The surface that the nanobody covered ran along a helical stretch of the target, rich in aromatic side chains, and spread onto neighbouring strands and the loops at both ends of the chain. The target was a bacterial DUF5678 domain-containing protein, possibly just one domain of it.

Target sequence: MLKRGTPEFERYWEDQEWALDHYTELMAQYLDQWVAVVNKQVVAAGEGIKEARRVAKEKTGEEHIPVIFLEGSFRVY

Starting nanobody (VHH): QVQLQESGGGLVQAGGSLRLSCAASGRPLSIFAMGWFRQAPGKEREFVAAIITRDGSTKYVDSVKGRFTISRDNSKNTVYLEMNSLKPEDTAVYYCGAKVPYYDDLDNEDYYLYWGQGTQVTVSS

Numbering is sequential along each chain, with no antibody scheme applied. Every structure and outcome here was computed, and none has been checked by experiment.

At the start, the binder's CDR1 lay against target residues L20, Y23, I68, E71, F74 and Y77. In CDR2, R54 rested on the target's W34 and F69 and formed a salt bridge with its E71. CDR3 covered the target's N-terminus, the helical face from F9 to L20, and W34, R53 and P66. Each variant was made from the best design so far and compared with it.

## Variant 1: Y102N

As far as predicted binding goes, Y102N in CDR3 was neutral. The tyrosine had leaned on the target's R53 and hydrogen-bonded to it. The smaller asparagine bonded instead to the target's Y12 and the backbone of I65, so the new polar contacts may have roughly paid for the old. The starting design was retained.

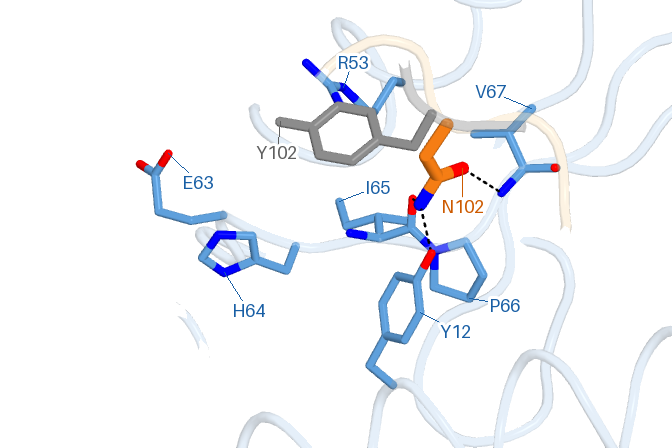
Y102N near target residues Y12, R53 and I65, with the old side chain in gray, the new one in orange and the target's residues in blue. These views use one predicted model apiece and draw its polar contacts as dashes; the description keeps to bonds found in a majority of the models.

## Variant 2: Y111F

When Y111F was introduced into CDR3, predicted binding improved greatly. The tyrosine had sat against the target's L2 and F9, with a hydrogen bond to the L2 backbone. Phenylalanine gave up that bond, kept both neighbours and added the target's Y12. A ring without a hydroxyl probably settled better into this hydrophobic cluster.

Elsewhere, binder residues V100, D105 and D110 gained contacts with the target's I68, Y12 and F9 respectively, while binder S30 lost its bond to target E71. This became the best design so far.

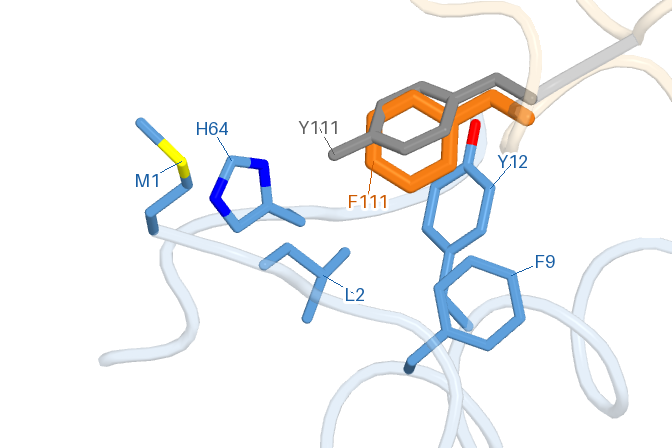
Y111F beside target residues L2, F9 and Y12.

## Variant 3: I31A, V100T, D105V and N108D

The model estimated that I31A in CDR1, together with V100T, D105V and N108D in CDR3, boosted binding by a large margin. Threonine is shaped much like valine, and T100 kept the backbone hydrogen bond to the target's Q16 and the contacts with Q16, L20 and I68. It let go of P66 but added a side-chain hydrogen bond to Q16.

A31 still met the target's Y23, which binder residues R27 and P28 now reached too. V105 gave up the aspartate's bond to target Y12 and only grazed M1, while position 108 stayed at the fringe of target L2. The binder also lost R54's salt bridge to E71 and Y102's bonds to R53 and the E63 backbone. This variant alone could not apportion the credit, and all four changes were carried forward.

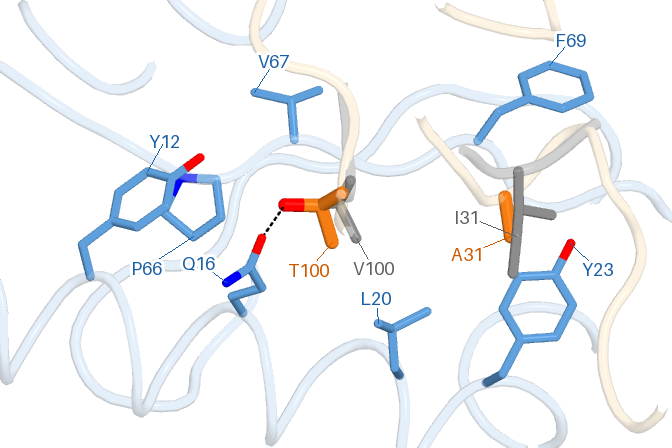
V100T and I31A with target residues Q16, L20, Y23 and P66.

## Variant 4: A31M, T100S, F111L and Y112V

For predicted binding, combining A31M, T100S, F111L and Y112V was highly detrimental. The model could no longer place the nanobody reliably, so there were no new contacts to read. The changes put more bulk next to the target's Y23, removed a methyl group near its L20 and I68, took the ring out of its L2, F9 and Y12 cluster, and shrank a residue that skimmed its W13. Any of these could have contributed, and none was kept.

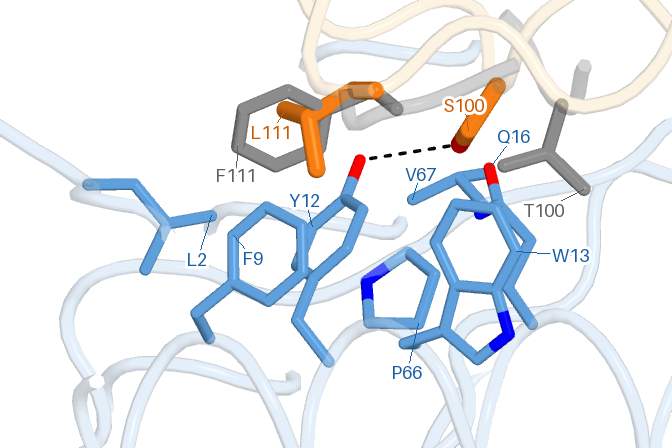
T100S and F111L among target residues L2, F9, Y12 and Q16.

## Variant 5: Y102N

When Y102N was introduced into the design from variant 3, predicted binding declined sharply. Here the tyrosine lay against the target's Y12, R53 and H64 and hydrogen-bonded to H64. Asparagine again bonded to Y12 and the I65 backbone. Binder Y103 picked up target I49 and binder D104 paired with target R53, but P101 lost its backbone hydrogen bond to that arginine.

The same change had been neutral in variant 1. The ring now had a fuller set of neighbours, so there was presumably more to lose. Y102 stayed.

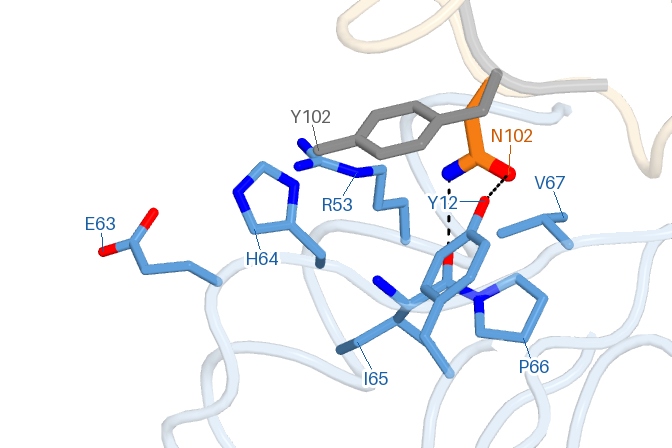
Y102N among target residues Y12, R53, H64 and I65.

## Variant 6: Y103D

The model estimated that Y103D, in CDR3, greatly diminished binding. The tyrosine had made no consistent contact with the target, whereas aspartate formed a salt bridge with the target's R53. Meanwhile the binder's P101 lost its backbone bond to R53. The new charge may have drawn the arginine away, or the tyrosine may have helped shape the loop. The change was dropped.

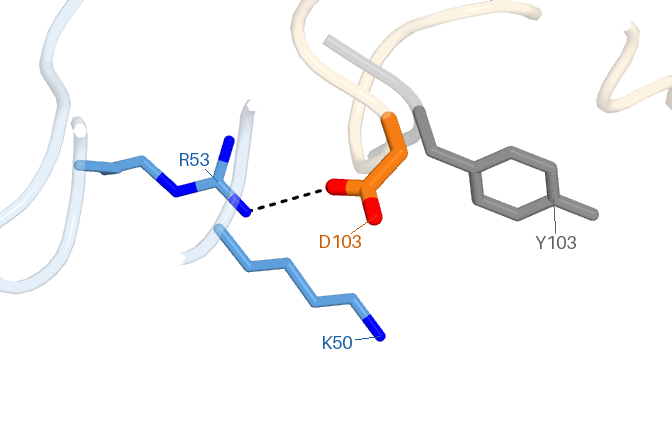
Y103D near target residues K50 and R53.

## Variant 7: F111K

In terms of predicted binding, F111K was severely detrimental, and no dependable arrangement of the complex emerged. The phenylalanine had nestled among the target's L2, F9 and Y12, its backbone bonded to Q16. Lysine would bring a charge into that hydrophobic setting with no flat ring to offer, a likely reason for the loss. F111 was retained.

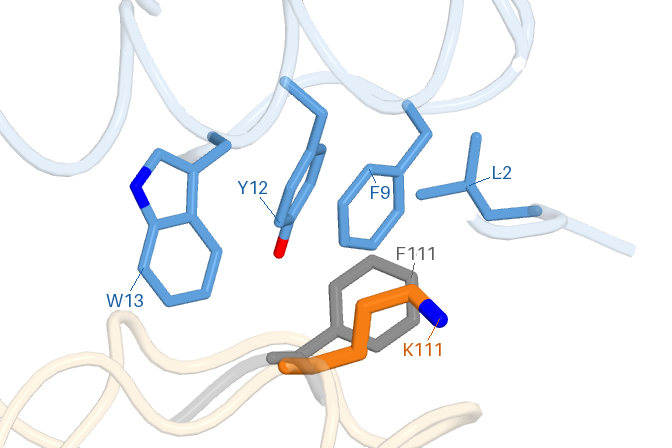
F111K with target residues L2, F9, Y12 and W13.

## Variant 8: G26A, P101L, D110L and L113I

With G26A in CDR1 and P101L, D110L and L113I in CDR3, predicted binding fell steeply. Proline 101 had touched the target's W34 and I68 and bonded through its backbone to R53. Leucine there moved to I49 and V67, with a backbone bond to V67. L110 still touched the target's R4 but lost the aspartate's salt bridge to it and the contact with F9.

I113 kept the leucine's neighbours, and A26 remained peripheral. Binder F111 lost its backbone bond to target Q16, while R54 regained its salt bridge. Losing the rigid proline or the acid could explain the decline, but neither was tested alone. The set was discarded.

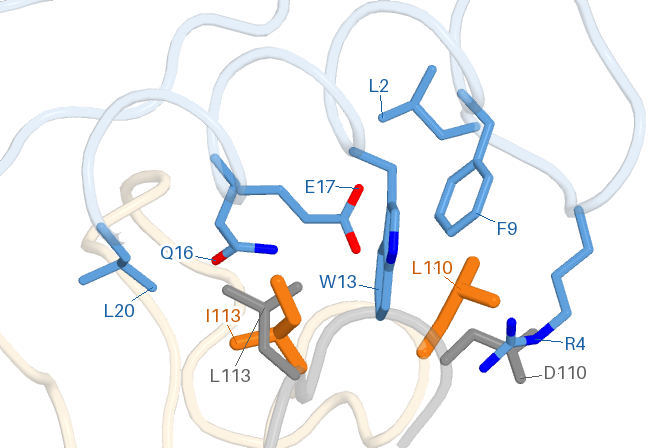
L113I and D110L with target residues R4, F9, W13, Q16, E17 and L20.

## Variant 9: L113F

The model estimated that L113F, late in CDR3, diminished binding severely, and it could not settle on a bound position. Leucine had rested on the target helix against W13, Q16, E17 and L20. A broad, rigid ring was probably too much for that spot, so the leucine stayed.

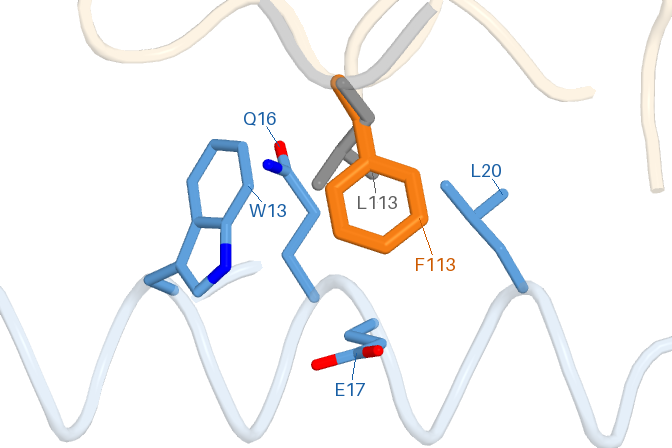
L113F against target residues W13, Q16, E17 and L20.

## Variant 10: F111I

As far as modelled binding goes, F111I was strongly detrimental. Isoleucine kept the contacts with the target's F9 and Y12 and the backbone bond to Q16, but no longer reached L2. Binder P101 lost its bond to target R53, Y102 switched its bond from H64 to R53, and R54 paired with E71 again. Hydrophobicity alone seemed insufficient without the reach and flat face of a ring. The change was not kept.

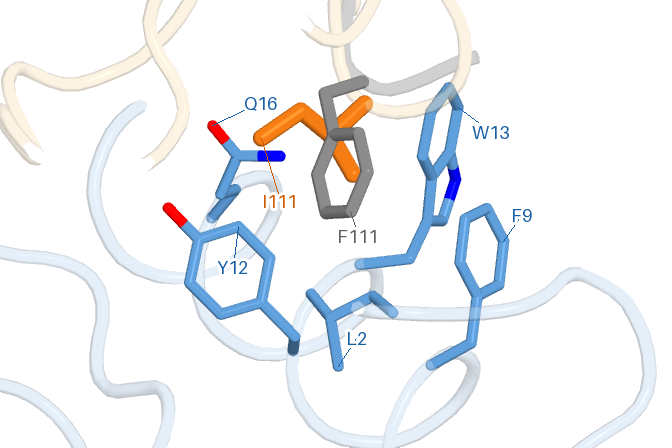
F111I beside target residues L2, F9, Y12 and Q16.

## Variant 11: F111A

When F111A was introduced, predicted binding dropped a long way. Alanine preserved the backbone bond to the target's Q16 but lost L2, F9 and Y12 altogether, which suggests that much of this position's value lay in its side chain. Binder R27 shifted from target Y23 to L20 and a salt bridge with D21, and R54 recovered its own salt bridge. Binder P101 and Y114 lost their holds on target R53 and L20. Phenylalanine remained.

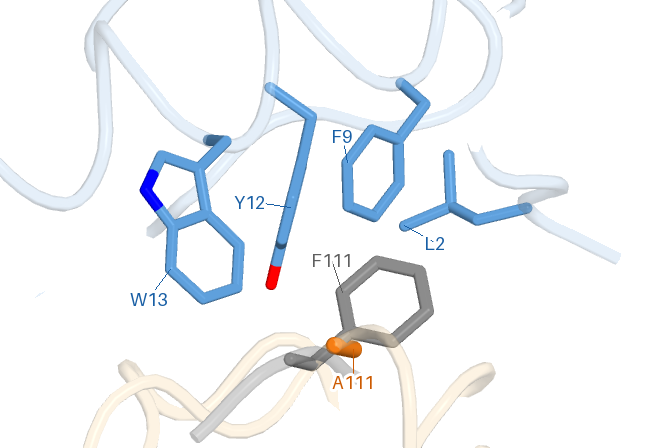
F111A near target residues L2, F9 and Y12.

## Variant 12: L113A

The model estimated that L113A greatly weakened binding, leaving the nanobody's placement uncertain. A methyl group could hardly cover the stretch of target helix from W13 to L20 as leucine had. Taken with L113F, this pointed to a site sensitive to size in both directions. The change was rejected.

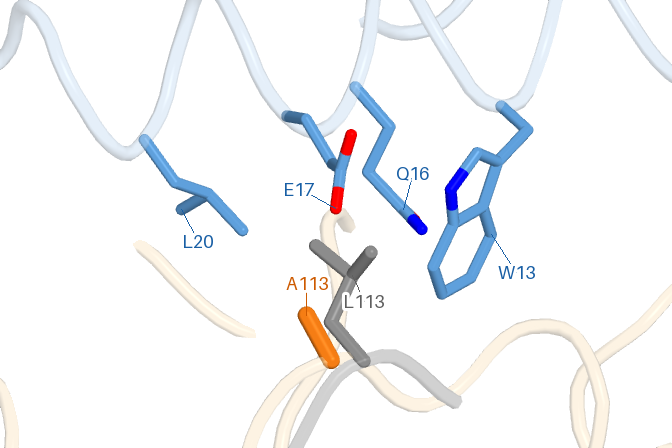
L113A opposite target residues W13, Q16, E17 and L20.

## Variant 13: R27K

For predicted binding, R27K in CDR1 was neutral. Like arginine, lysine hydrogen-bonded to the backbone of the target's L20 and lay against Y23. It also touched L20 itself, while the binder's Y114 lost that contact. Either long, basic side chain apparently served, and arginine was retained.

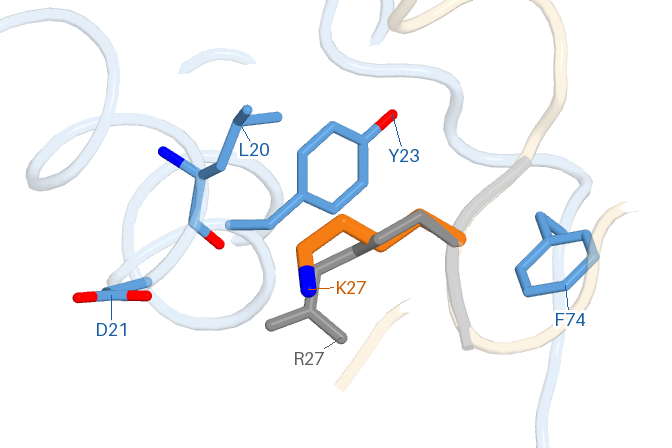
R27K beside target residues L20, D21 and Y23.

## Variant 14: T100V

When T100V restored the original valine, predicted binding declined drastically, and the complex could not be modelled with confidence. Valine has nearly the same shape but lacks the hydroxyl for threonine's side-chain bond to the target's Q16. This isolated one change from variant 3 and suggested that the hydroxyl mattered in this background, although earlier designs had docked with valine. T100 stayed.

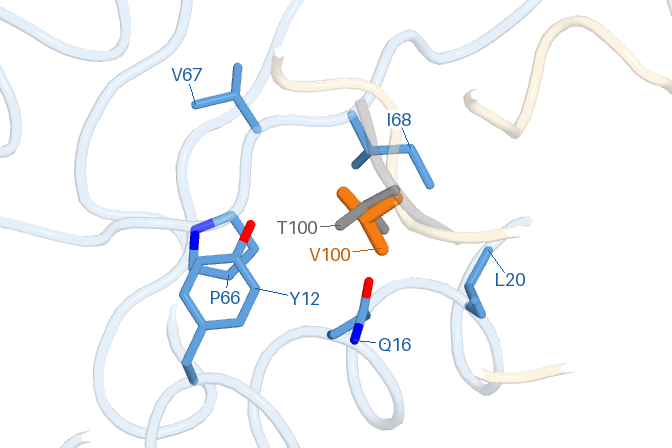
T100V among target residues Q16, L20, P66 and I68.

## Variant 15: K99M

The model estimated that K99M, near the start of CDR3, boosted binding. Both lysine and methionine only brushed the target's Q16, so the contacts did not explain the gain. An uncharged side chain may have suited the base of the loop better, but that is conjecture. This became the best design so far.

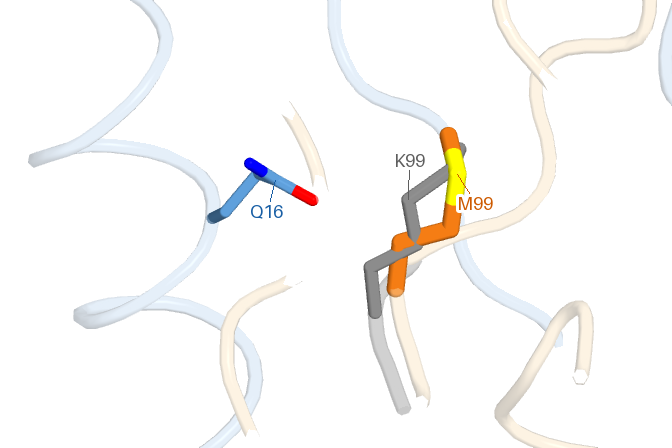
K99M near target residue Q16.

## Variant 16: Y112L

In terms of predicted binding, Y112L in CDR3 was highly detrimental. Tyrosine and leucine alike merely skimmed the target's W13. The losses appeared elsewhere, as binder residues R27, P101 and Y114 let go of the target's Y23, R53 and L20 respectively. The tyrosine may have supported the loop's conformation, and it was kept.

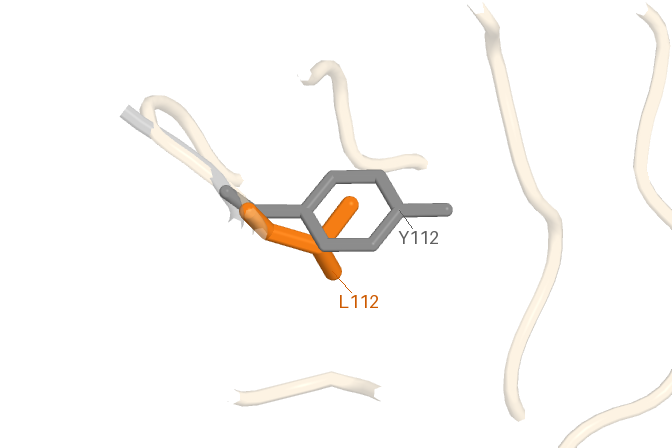
Y112L, with no target residue close enough to be drawn.

## Variant 17: L113M

With L113M introduced, predicted binding held steady. In this design leucine touched the target's W13 and Q16, and methionine extended that to E17 and L20 with no clear benefit. Being flexible and similar in volume, it could probably fill the same space. Leucine was retained.

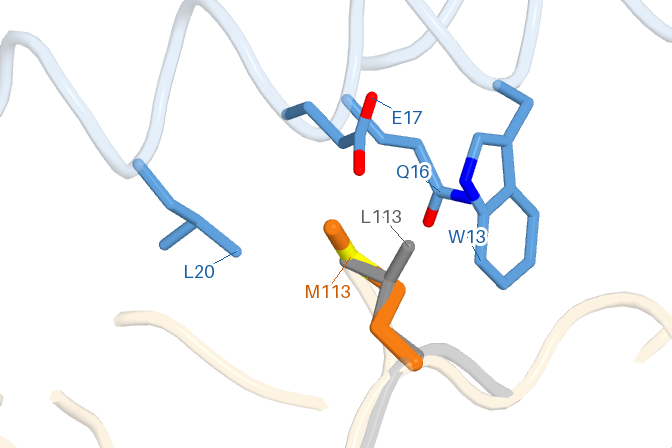
L113M against target residues W13, Q16, E17 and L20.

## Variant 18: R27V, M99L, P101W and L113N

The model estimated that R27V, M99L, P101W and L113N together greatly diminished binding, and it found no trustworthy way to dock the pair. Valine lacked the donor group for bonding to the target's L20 backbone, tryptophan put a large ring where proline had met the target's W34, and asparagine offered a polar group to its W13. Position 99 had made little contact. The blame could not be divided, and none of the changes was kept.

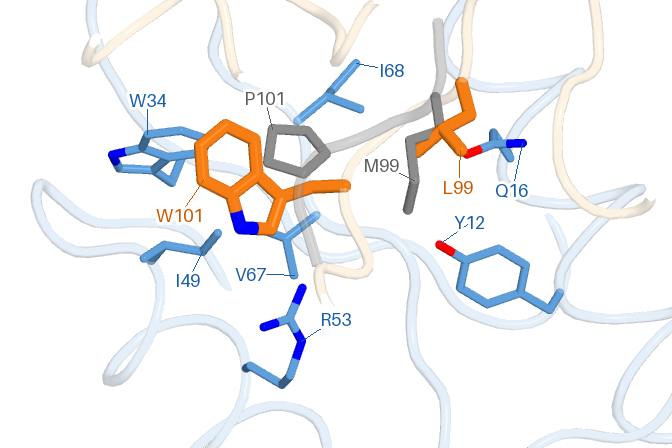
P101W and M99L with target residues Q16, W34, R53 and I68.

## The best design

The best design overall was variant 15, carrying I31A, K99M, V100T, D105V, N108D and Y111F. Its predicted binding was far better than that of the start, and its interface was modelled with confidence.

Final sequence: QVQLQESGGGLVQAGGSLRLSCAASGRPLSAFAMGWFRQAPGKEREFVAAIITRDGSTKYVDSVKGRFTISRDNSKNTVYLEMNSLKPEDTAVYYCGAMTPYYDVLDDEDFYLYWGQGTQVTVSS

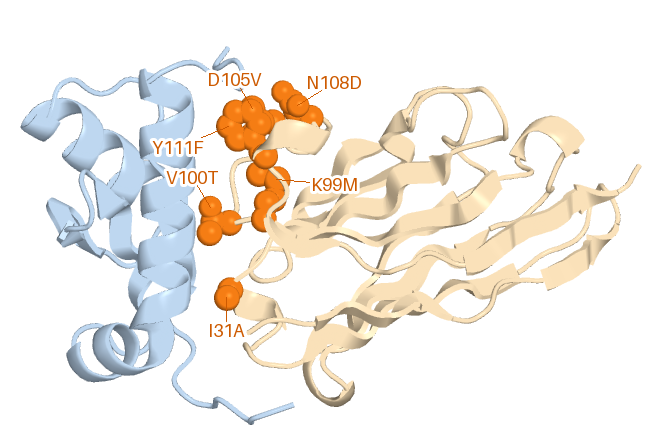
The whole final complex, with the target in pale blue, the binder in pale orange and the side chains that differ from the start as orange spheres.

## What this target wants

The predictions favor a binder anchored by CDR3. Position 111 did best with phenylalanine against the target's L2, F9 and Y12, ahead of tyrosine, isoleucine, alanine and lysine. Position 100 favored threonine, which could both bond to the target's Q16 and touch L20. Position 113 wanted a medium-sized hydrophobic residue, leucine or methionine, on the target's W13 and Q16. In the improved design, position 102 favored tyrosine against the target's Y12, R53 and H64.

Around that core, arginine or lysine served at binder position 27, and methionine was preferred to lysine at 99. The final model also had binder P101 on target W34 and R53, D110 paired with R4, and R54 on W34, F69 and E71, though none of these was changed alone.

The predictions argue against charge or loss of the ring at 111, and against a ring or a very small residue at 113. They also caution against replacing Y103 or Y112 just because they make little contact, and against counting on a new salt bridge, since several variants gained one and still had much weaker predicted binding.